The target is a DUF1488 domain-containing protein from Pseudomonadota, and the sequence used here may be a single domain of it. Its site is mostly helical, with acidic and aromatic side chains side by side and some loop residues adjoining.

Target sequence: MMAGTKLLLETLRLADGGRVVCEVSAPDGSRAVSVIEASFFEEFIGGPKAEMTPQRQSRIVRENMGYLESEAERLWRQGARELVIR

Starting minibinder, 65 residues: SEIERRAEYMIRFIRHLLETGKLDEEGSRAARILLDKLERIARGEPPPPDLEELKRAYREAAARS

Modelled complex:
């Protein structure tokens, strides 16, 4: 529970271009920024664009935390410190 | 290329779902069919004409899981 990369959902916010920004706690205890690009929501989840509301994006992030944390950790271990998840 | 890179992202997502047991049998079958096509795209093959239909079938099956 304390050893991996964790999404800090209280920091979740919308950004331009349909992106979602959320801070993560990295394995070394430091904070990094994850940017979840619009393509994640559009390609993987899909559905009517009118229904891609901020509330739905937040729900999608919570429902897919395991995947997003795994991707953030992979990027962090590769040396990235701005963790762009597409 | 951009299309190859986007395929690689979806490949990792679908593999994650398959490995973590998030999909029922129907969802897993649809996911594996789509995964095969995405892996070909990632290797440089042109997207098949049925790609969007396969994506829809996968999303519908996954939603029922």
């Amino acid at each position: 529970m304390m050893a991996g990369t964790k999404l800090l959902l209280e920091t979740l916010r919308l950004a331009d271009g349909g992106r979602v920004v959320c801070e993560v706690s990295a394995p070394d205890g430091s904070r990094a920024v994850s940017v979840i690009e619009a393509s994640f929501f559009e390609e993987f989840i899909g559905g009517p664009k009118a229904e891609m509301t901020p509330q739905r994006q937040s729900r999608i992030v919570r429902e897919n935390m395991g995947y997003l944390e795994s991707e953030a950790e992979r990027l962090w271990r590769q040396g990235a410190r701005e963790l762009v998840i597409r | 290329s951009e299309i190859e890179r986007r395929a690689e992202y979806m490949i990792r997502f679908i593999r994650h779902l398959l490995e973590t047991g998030k999909l029922d049998e129907e969802g897993s079958r649809a996911a594996r069919i789509l995964l095969d096509k995405l892996e070909r795209i990632a290797r440089g093959e042109p997207p098949p004409p049925d790609l969007e239909e396969l994506k829809r079938a996968y999303r519908e099956a996954a939603a029922r899981s």

The site spans the target's S39 to G47 and E63 to R74, together with R86, and the binder faces it with helices 1 and 3. Each design makes a replacement in the binder and is compared with the baseline, the best design so far. All structures and binding effects are computed, with no experimental measurements behind them.

## Design 1: R6H

What impact does R6H have on predicted binding strength?

Result: It decreases. R6, on binder helix 1, forms a salt bridge with the target's E43. Histidine is shorter and mostly uncharged, and the model cannot place this variant reliably. Losing the charge pair may be responsible.

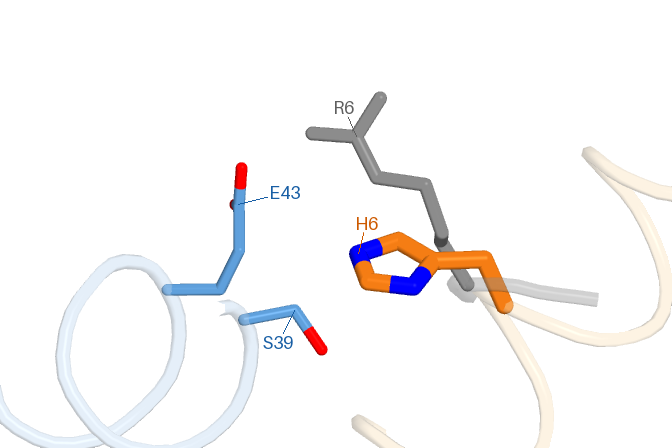
R6H near the target's S39 and E43, with the old side chain gray, the new one orange and target residues blue. Only one of the repeated predictions is pictured each time, with dashes for its possible hydrogen bonds; the discussion ignores those that don't recur across predictions.

## Design 2: H16I

Is H16I likely to be harmful to binding?

Result: Yes, it is predicted to be very harmful. H16, further along helix 1, rests against the target's Y67. With isoleucine, no dependable binding arrangement emerges. A flat ring may suit this tyrosine better than a branched aliphatic group does.

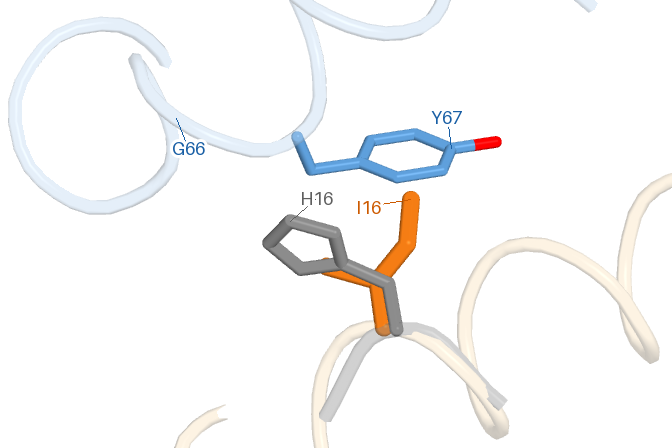
H16I laid onto the baseline's pose, with the target's G66 and Y67.

## Design 3: R6Q

Is predicted binding preserved in the R6Q variant?

Result: No, it is greatly reduced. Glutamine can form hydrogen bonds but cannot reproduce arginine's salt bridge to the target's E43, and the binder's position becomes uncertain. Polarity alone appears insufficient.

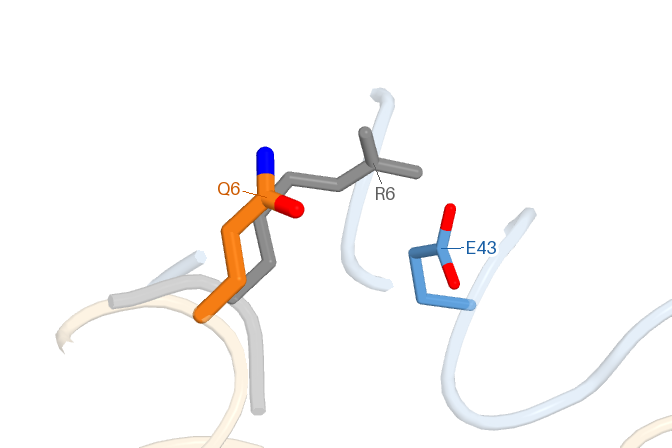
R6Q beside the target's E43.

## Design 4: Y9A

Is the effect of Y9A on predicted affinity positive, negative or null?

Result: Strongly positive. Y9, on helix 1, lies against the target's R86, whereas alanine only grazes the target's F44 and Y67. Such light contact hardly explains the gain, but removing a bulky ring may let the helix settle more comfortably. Y9A enters the baseline.

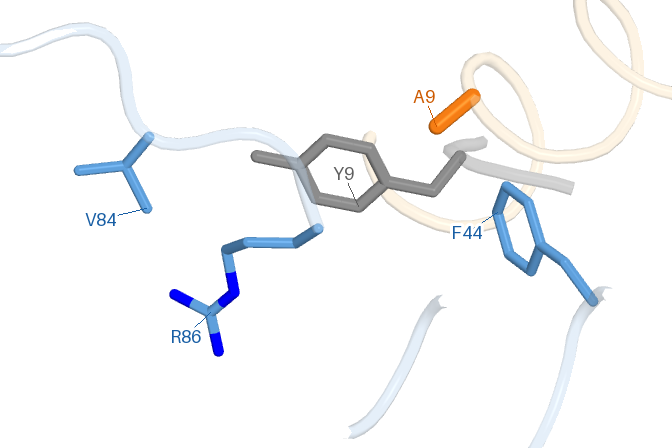
Y9A with the target's F44, V84 and R86.

## Design 5: R59Q

How does R59Q affect computed binding strength?

Result: It is essentially unaffected. R59, on helix 3, hydrogen-bonds to the backbone of the target's E43 and touches E43 and G46. Glutamine keeps that bond and lies against I45 and G46, while the binder's H16 gains a hydrogen bond to the target's Y67 backbone. Bonding to a backbone needs no charge, which may explain the tolerance. The baseline keeps R59.

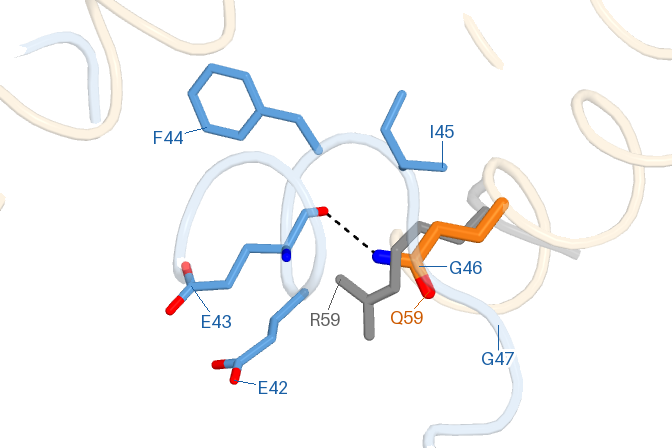
R59Q beside the target's E42 to G47.

## Design 6: R12Q

Is R12Q expected to harm binding?

Result: Yes, a large loss is predicted. R12, on helix 1, forms a salt bridge with the target's E71 and also leans against R74, despite their shared positive charge. Glutamine removes both that possible repulsion and the salt bridge, and the complex can no longer be modelled with confidence. What arginine provides seems to outweigh any repulsion.

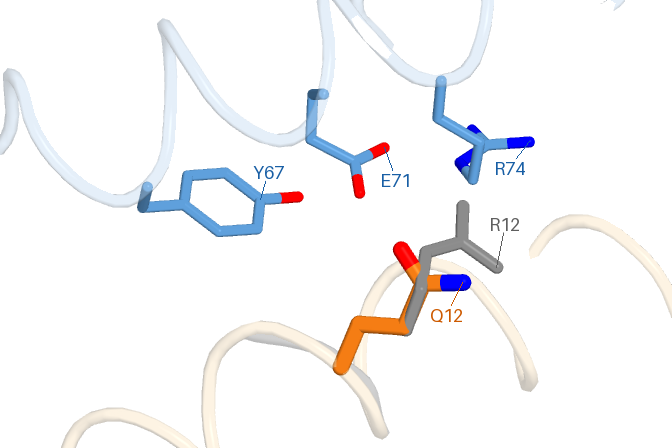
R12Q laid onto the baseline's pose, with the target's Y67, E71 and R74.

## Design 7: R59H

Does the R59H variant preserve modelled binding?

Result: Yes, it is essentially preserved. Histidine retains arginine's hydrogen bond to the target's E43 backbone, adds one to the I45 backbone, and sits against F44, I45 and G46. The added bond brings no clear predicted benefit, so the baseline stands.

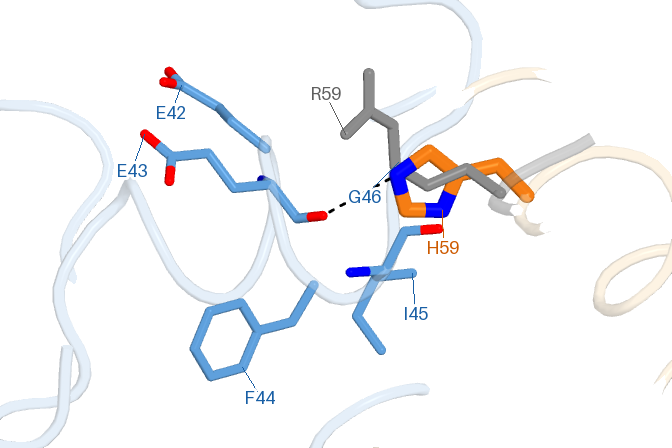
R59H beside the target's E42 to G46.

## Design 8: M10F

Is the computed effect of M10F on affinity positive, negative or null?

Result: Positive. Both methionine and phenylalanine at this helix 1 position contact the target's F44, but a rigid aromatic ring plausibly fits it better. The binder's R6 now also touches F44, and H16 hydrogen-bonds to the target's Y67 backbone. The baseline becomes Y9A/M10F.

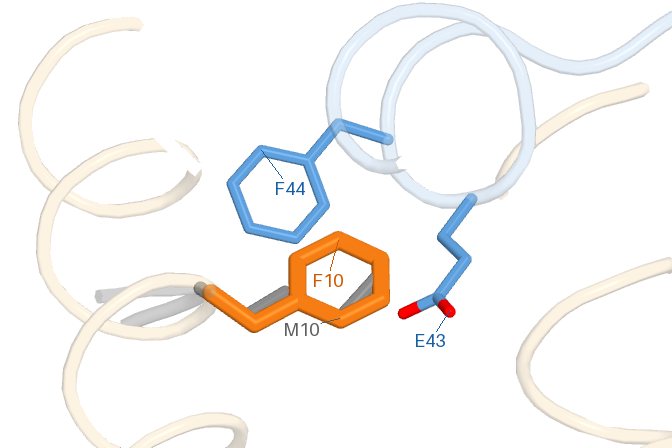
M10F with the target's E43 and F44.

## Design 9: R6L

What does R6L do to predicted binding strength?

Result: It decreases sharply. In this baseline, R6 pairs with the target's E43, lies against F44 and hydrogen-bonds to the R86 backbone. Leucine could supply only the nonpolar contact, and the variant finds no convincing placement. A purely hydrophobic group seems ill suited to these partly polar surroundings.

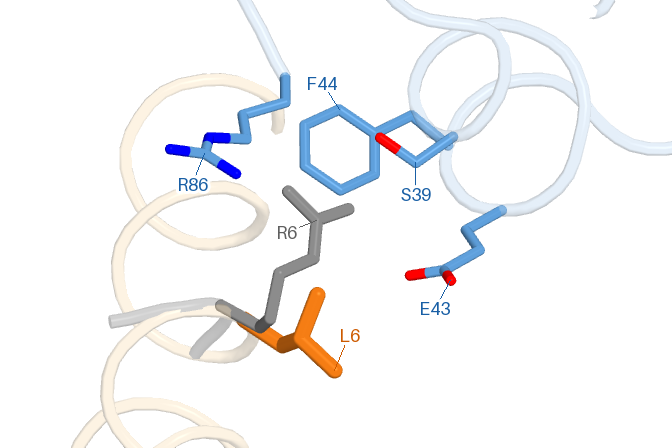
R6L laid onto the baseline's pose, with the target's S39, E43, F44 and R86.

## Design 10: R6K

Is R6K likely to weaken binding?

Result: Yes, it is predicted to be harmful. Lysine keeps the positive charge but holds none of arginine's contacts with the target's E43, F44 and R86 consistently, although the binder's R59 gains contact with E43. Arginine's reach and flat, hydrogen-bonding tip may matter beyond its charge.

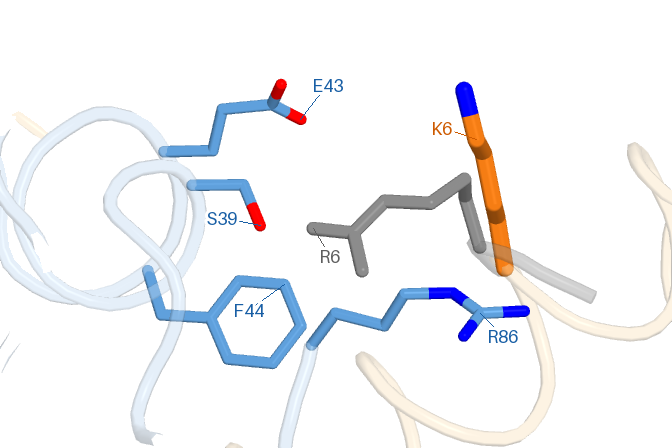
R6K with the target's S39, E43, F44 and R86.

## Design 11: F10K

Is predicted binding maintained in the F10K variant?

Result: No, it is much reduced. Lysine still touches the target's F44, and adds contact with E43 and a hydrogen bond to the S39 backbone. However, the binder's R6 and A9 both leave F44, R6 loses its bond to the target's R86 backbone, and A9 instead meets R86 and hydrogen-bonds to Y67 through its own backbone. A charged group apparently disturbs the nonpolar fit around F44.

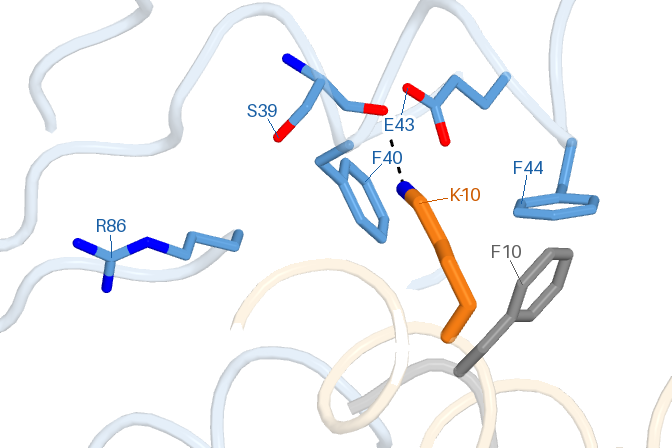
F10K with the target's S39, F40, E43, F44 and R86.

## Design 12: R6H

On the Y9A/M10F baseline, is the predicted effect of R6H positive, negative or null?

Result: Null. Histidine gives up the salt bridge to the target's E43 and the bond to the R86 backbone, but stays against F44. The same replacement lowers predicted binding in the starting design, so Y9A/M10F may make the salt bridge dispensable when a flat side chain still covers F44. The baseline keeps R6.

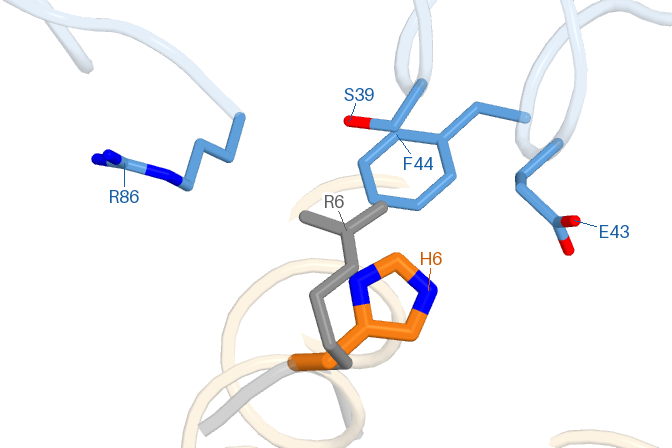
R6H with the target's S39, E43, F44 and R86.

## Design 13: H16Y

What impact does H16Y have on modelled binding strength?

Result: It is about the same. Like histidine, tyrosine rests on the target's G66 and Y67 and hydrogen-bonds to the Y67 backbone. Elsewhere, the binder's R6 loses its contacts with the target's F44 and R86, and the binder's loop residue K22 loses its bond to the target's E63 backbone. Set beside H16I, this suggests a preference for a ring at position 16. H16 stays.

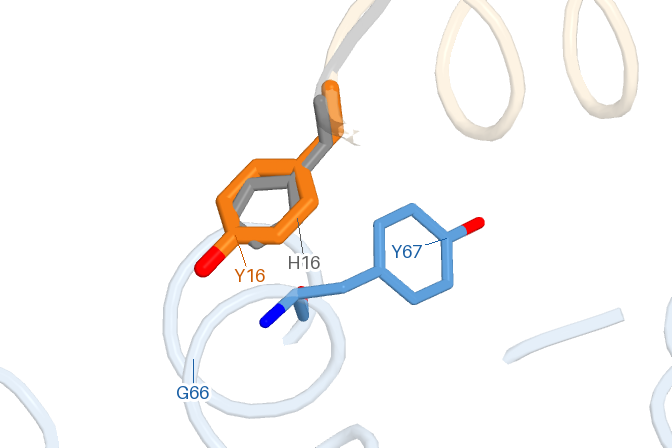
H16Y with the target's G66 and Y67.

## Design 14: R12F

Is R12F likely to be detrimental to binding?

Result: Yes, severely so in the prediction. Phenylalanine cannot replace arginine's salt bridge to the target's E71, and the binding arrangement becomes uncertain. A ring might in principle stack against the target's R74, but a nonpolar group seems a poor match for this charged patch.

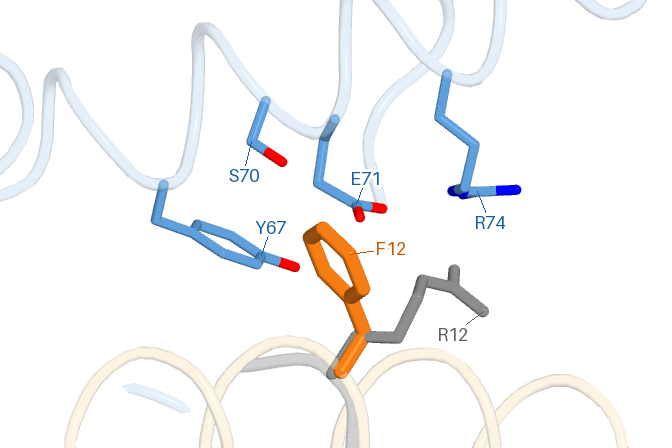
R12F laid onto the baseline's pose, with the target's Y67, E71 and R74.

## Design 15: R59Q

With M10F now present, is predicted binding preserved in the R59Q variant?

Result: It is preserved and improved. Glutamine keeps the hydrogen bond to the target's E43 backbone and rests on G46, where arginine touches I45. The binder's F10 and K55 now lie against E43, and its Y58 hydrogen-bonds to the target's F44 backbone. The shorter side chain may let helix 3 seat more closely, a predicted benefit not seen before M10F. The baseline becomes Y9A/M10F/R59Q.

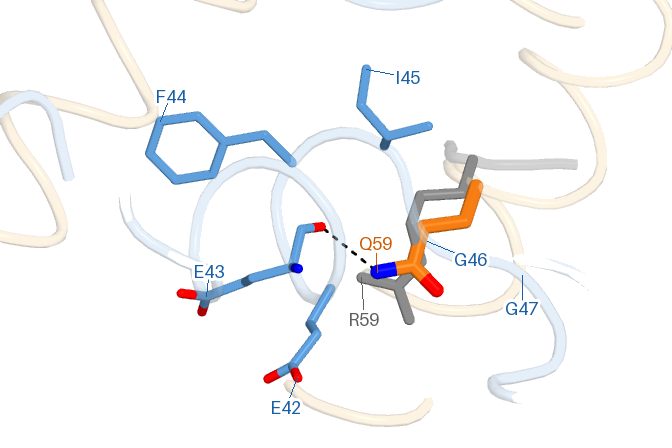
R59Q alongside the target's E42 to G47.

## Design 16: R12H

Is the effect of R12H on computed affinity positive, negative or null?

Result: Strongly negative. Arginine reaches the target's E71 and R74, whereas histidine makes no lasting contact with the target. The binder's A9 also comes off the target's F44, and K55 no longer lies against E43. Histidine is probably too short and too weakly charged for this position.

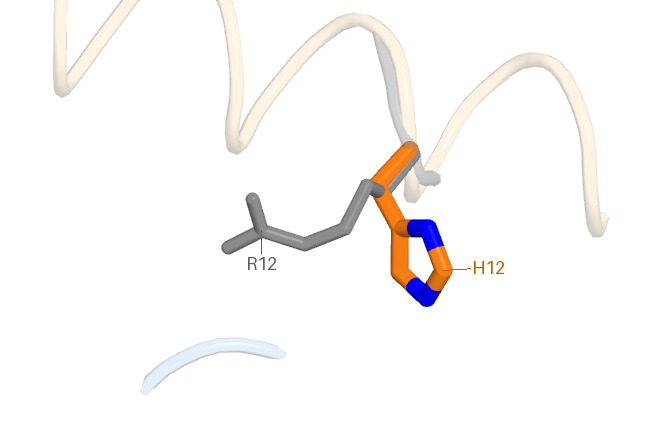
R12H with the old binder laid onto the new pose, where no target residue is close enough to be drawn.

## Design 17: F13M

How does F13M change predicted binding strength?

Result: It decreases greatly. F13, on helix 1, nestles among the target's F40, F44, I45, N64 and Y67. Methionine is also hydrophobic, yet the variant cannot be positioned reliably. This largely aromatic pocket probably needs the breadth and rigidity of a ring.

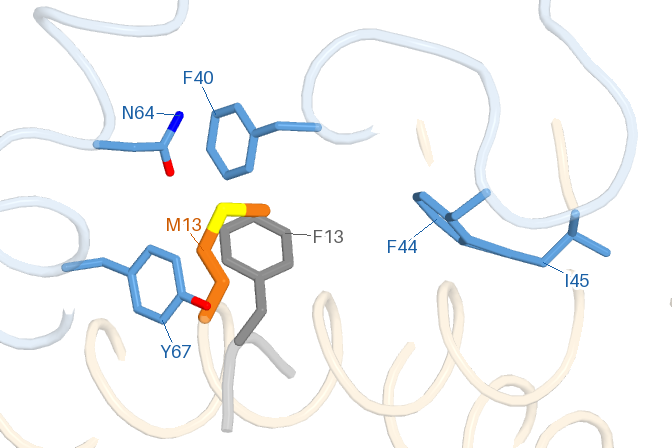
F13M among the target's F40, F44, I45, N64 and Y67.

## Design 18: R12K

Is R12K expected to be harmful to binding?

Result: Yes, it is predicted to be very harmful. Lysine keeps the salt bridge to the target's E71 and remains near the positive R74, but lies against Y67 and E71 instead of R74. The binder's F10 and K55 also stop resting on the target's E43. Charge alone is therefore not enough in the model, and arginine's flat guanidinium group, which can stack against another arginine, may be what fits.

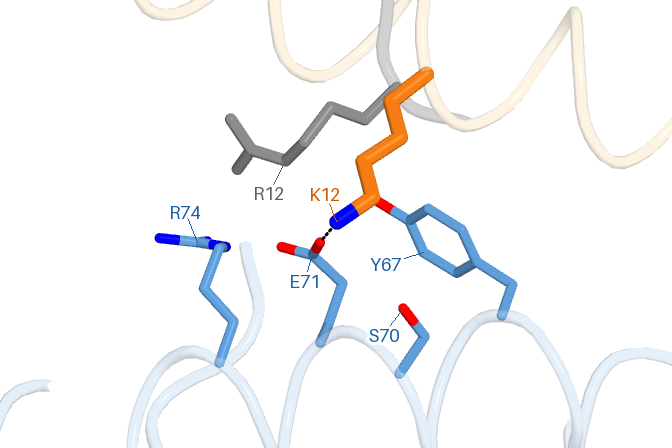
R12K with the target's Y67, S70, E71 and R74.

## Design 19: Y58I

Is modelled binding preserved in the Y58I variant?

Result: No, it is reduced. Y58, on helix 3, hydrogen-bonds to the target's F44 backbone, while isoleucine has no hydroxyl and makes no persistent target contact. The binder's Q59 gains contact with the target's I45, but F13 loses it, and F10 and K55 no longer lie against the target's E43. Tyrosine may help hold both helices in position.

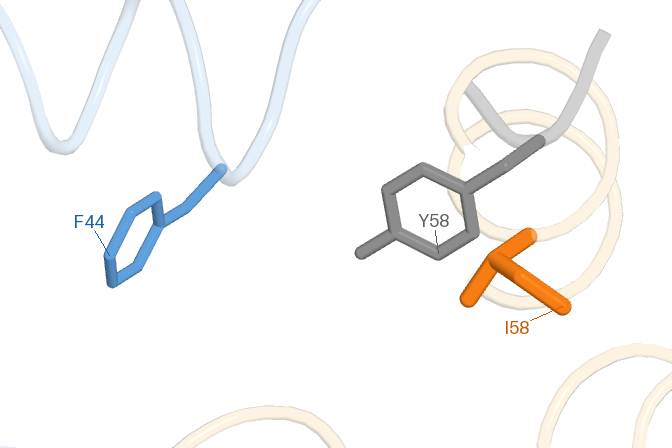
Y58I beside the target's F44.

## What the target wants

The best design overall is Y9A/M10F/R59Q, with a confidently modelled interface and predicted binding far better than that of the start.

Final sequence: SEIERRAEAFIRFIRHLLETGKLDEEGSRAARILLDKLERIARGEPPPPDLEELKRAYQEAAARS

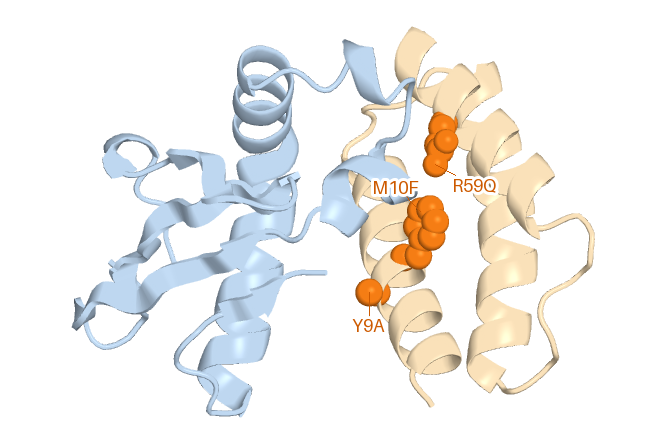
The whole final complex, with the target pale blue, the binder pale orange and the side chains that differ from the start as orange spheres.

The predictions favor an aromatic center on binder helix 1: F13 in the pocket around the target's F40, F44 and Y67, F10 against F44, and a small alanine at position 9. Position 16 does best with a ring, histidine or tyrosine, over the target's G66 and Y67.

Around that center they favor arginine. R12, facing the target's E71 and R74, tolerates none of the replacements tried. R6 links the target's E43, F44 and R86, and only histidine matches it, once Y9A/M10F is present. On helix 3, Y58 and Q59 are favored for hydrogen bonds to the target's F44 and E43 backbone. The binder's E2 and K55 form salt bridges with the target's R86 and E43, and its K22 bonds to the E63 backbone, though these positions are untested.

The predictions argue against tyrosine's bulk at position 9, lysine at 10, and exchanging the rings at 13, 16 or 58 for methionine or isoleucine as tried here. They also argue against treating lysine as a stand-in for arginine at 6 or 12, where shape appears to matter as well as charge.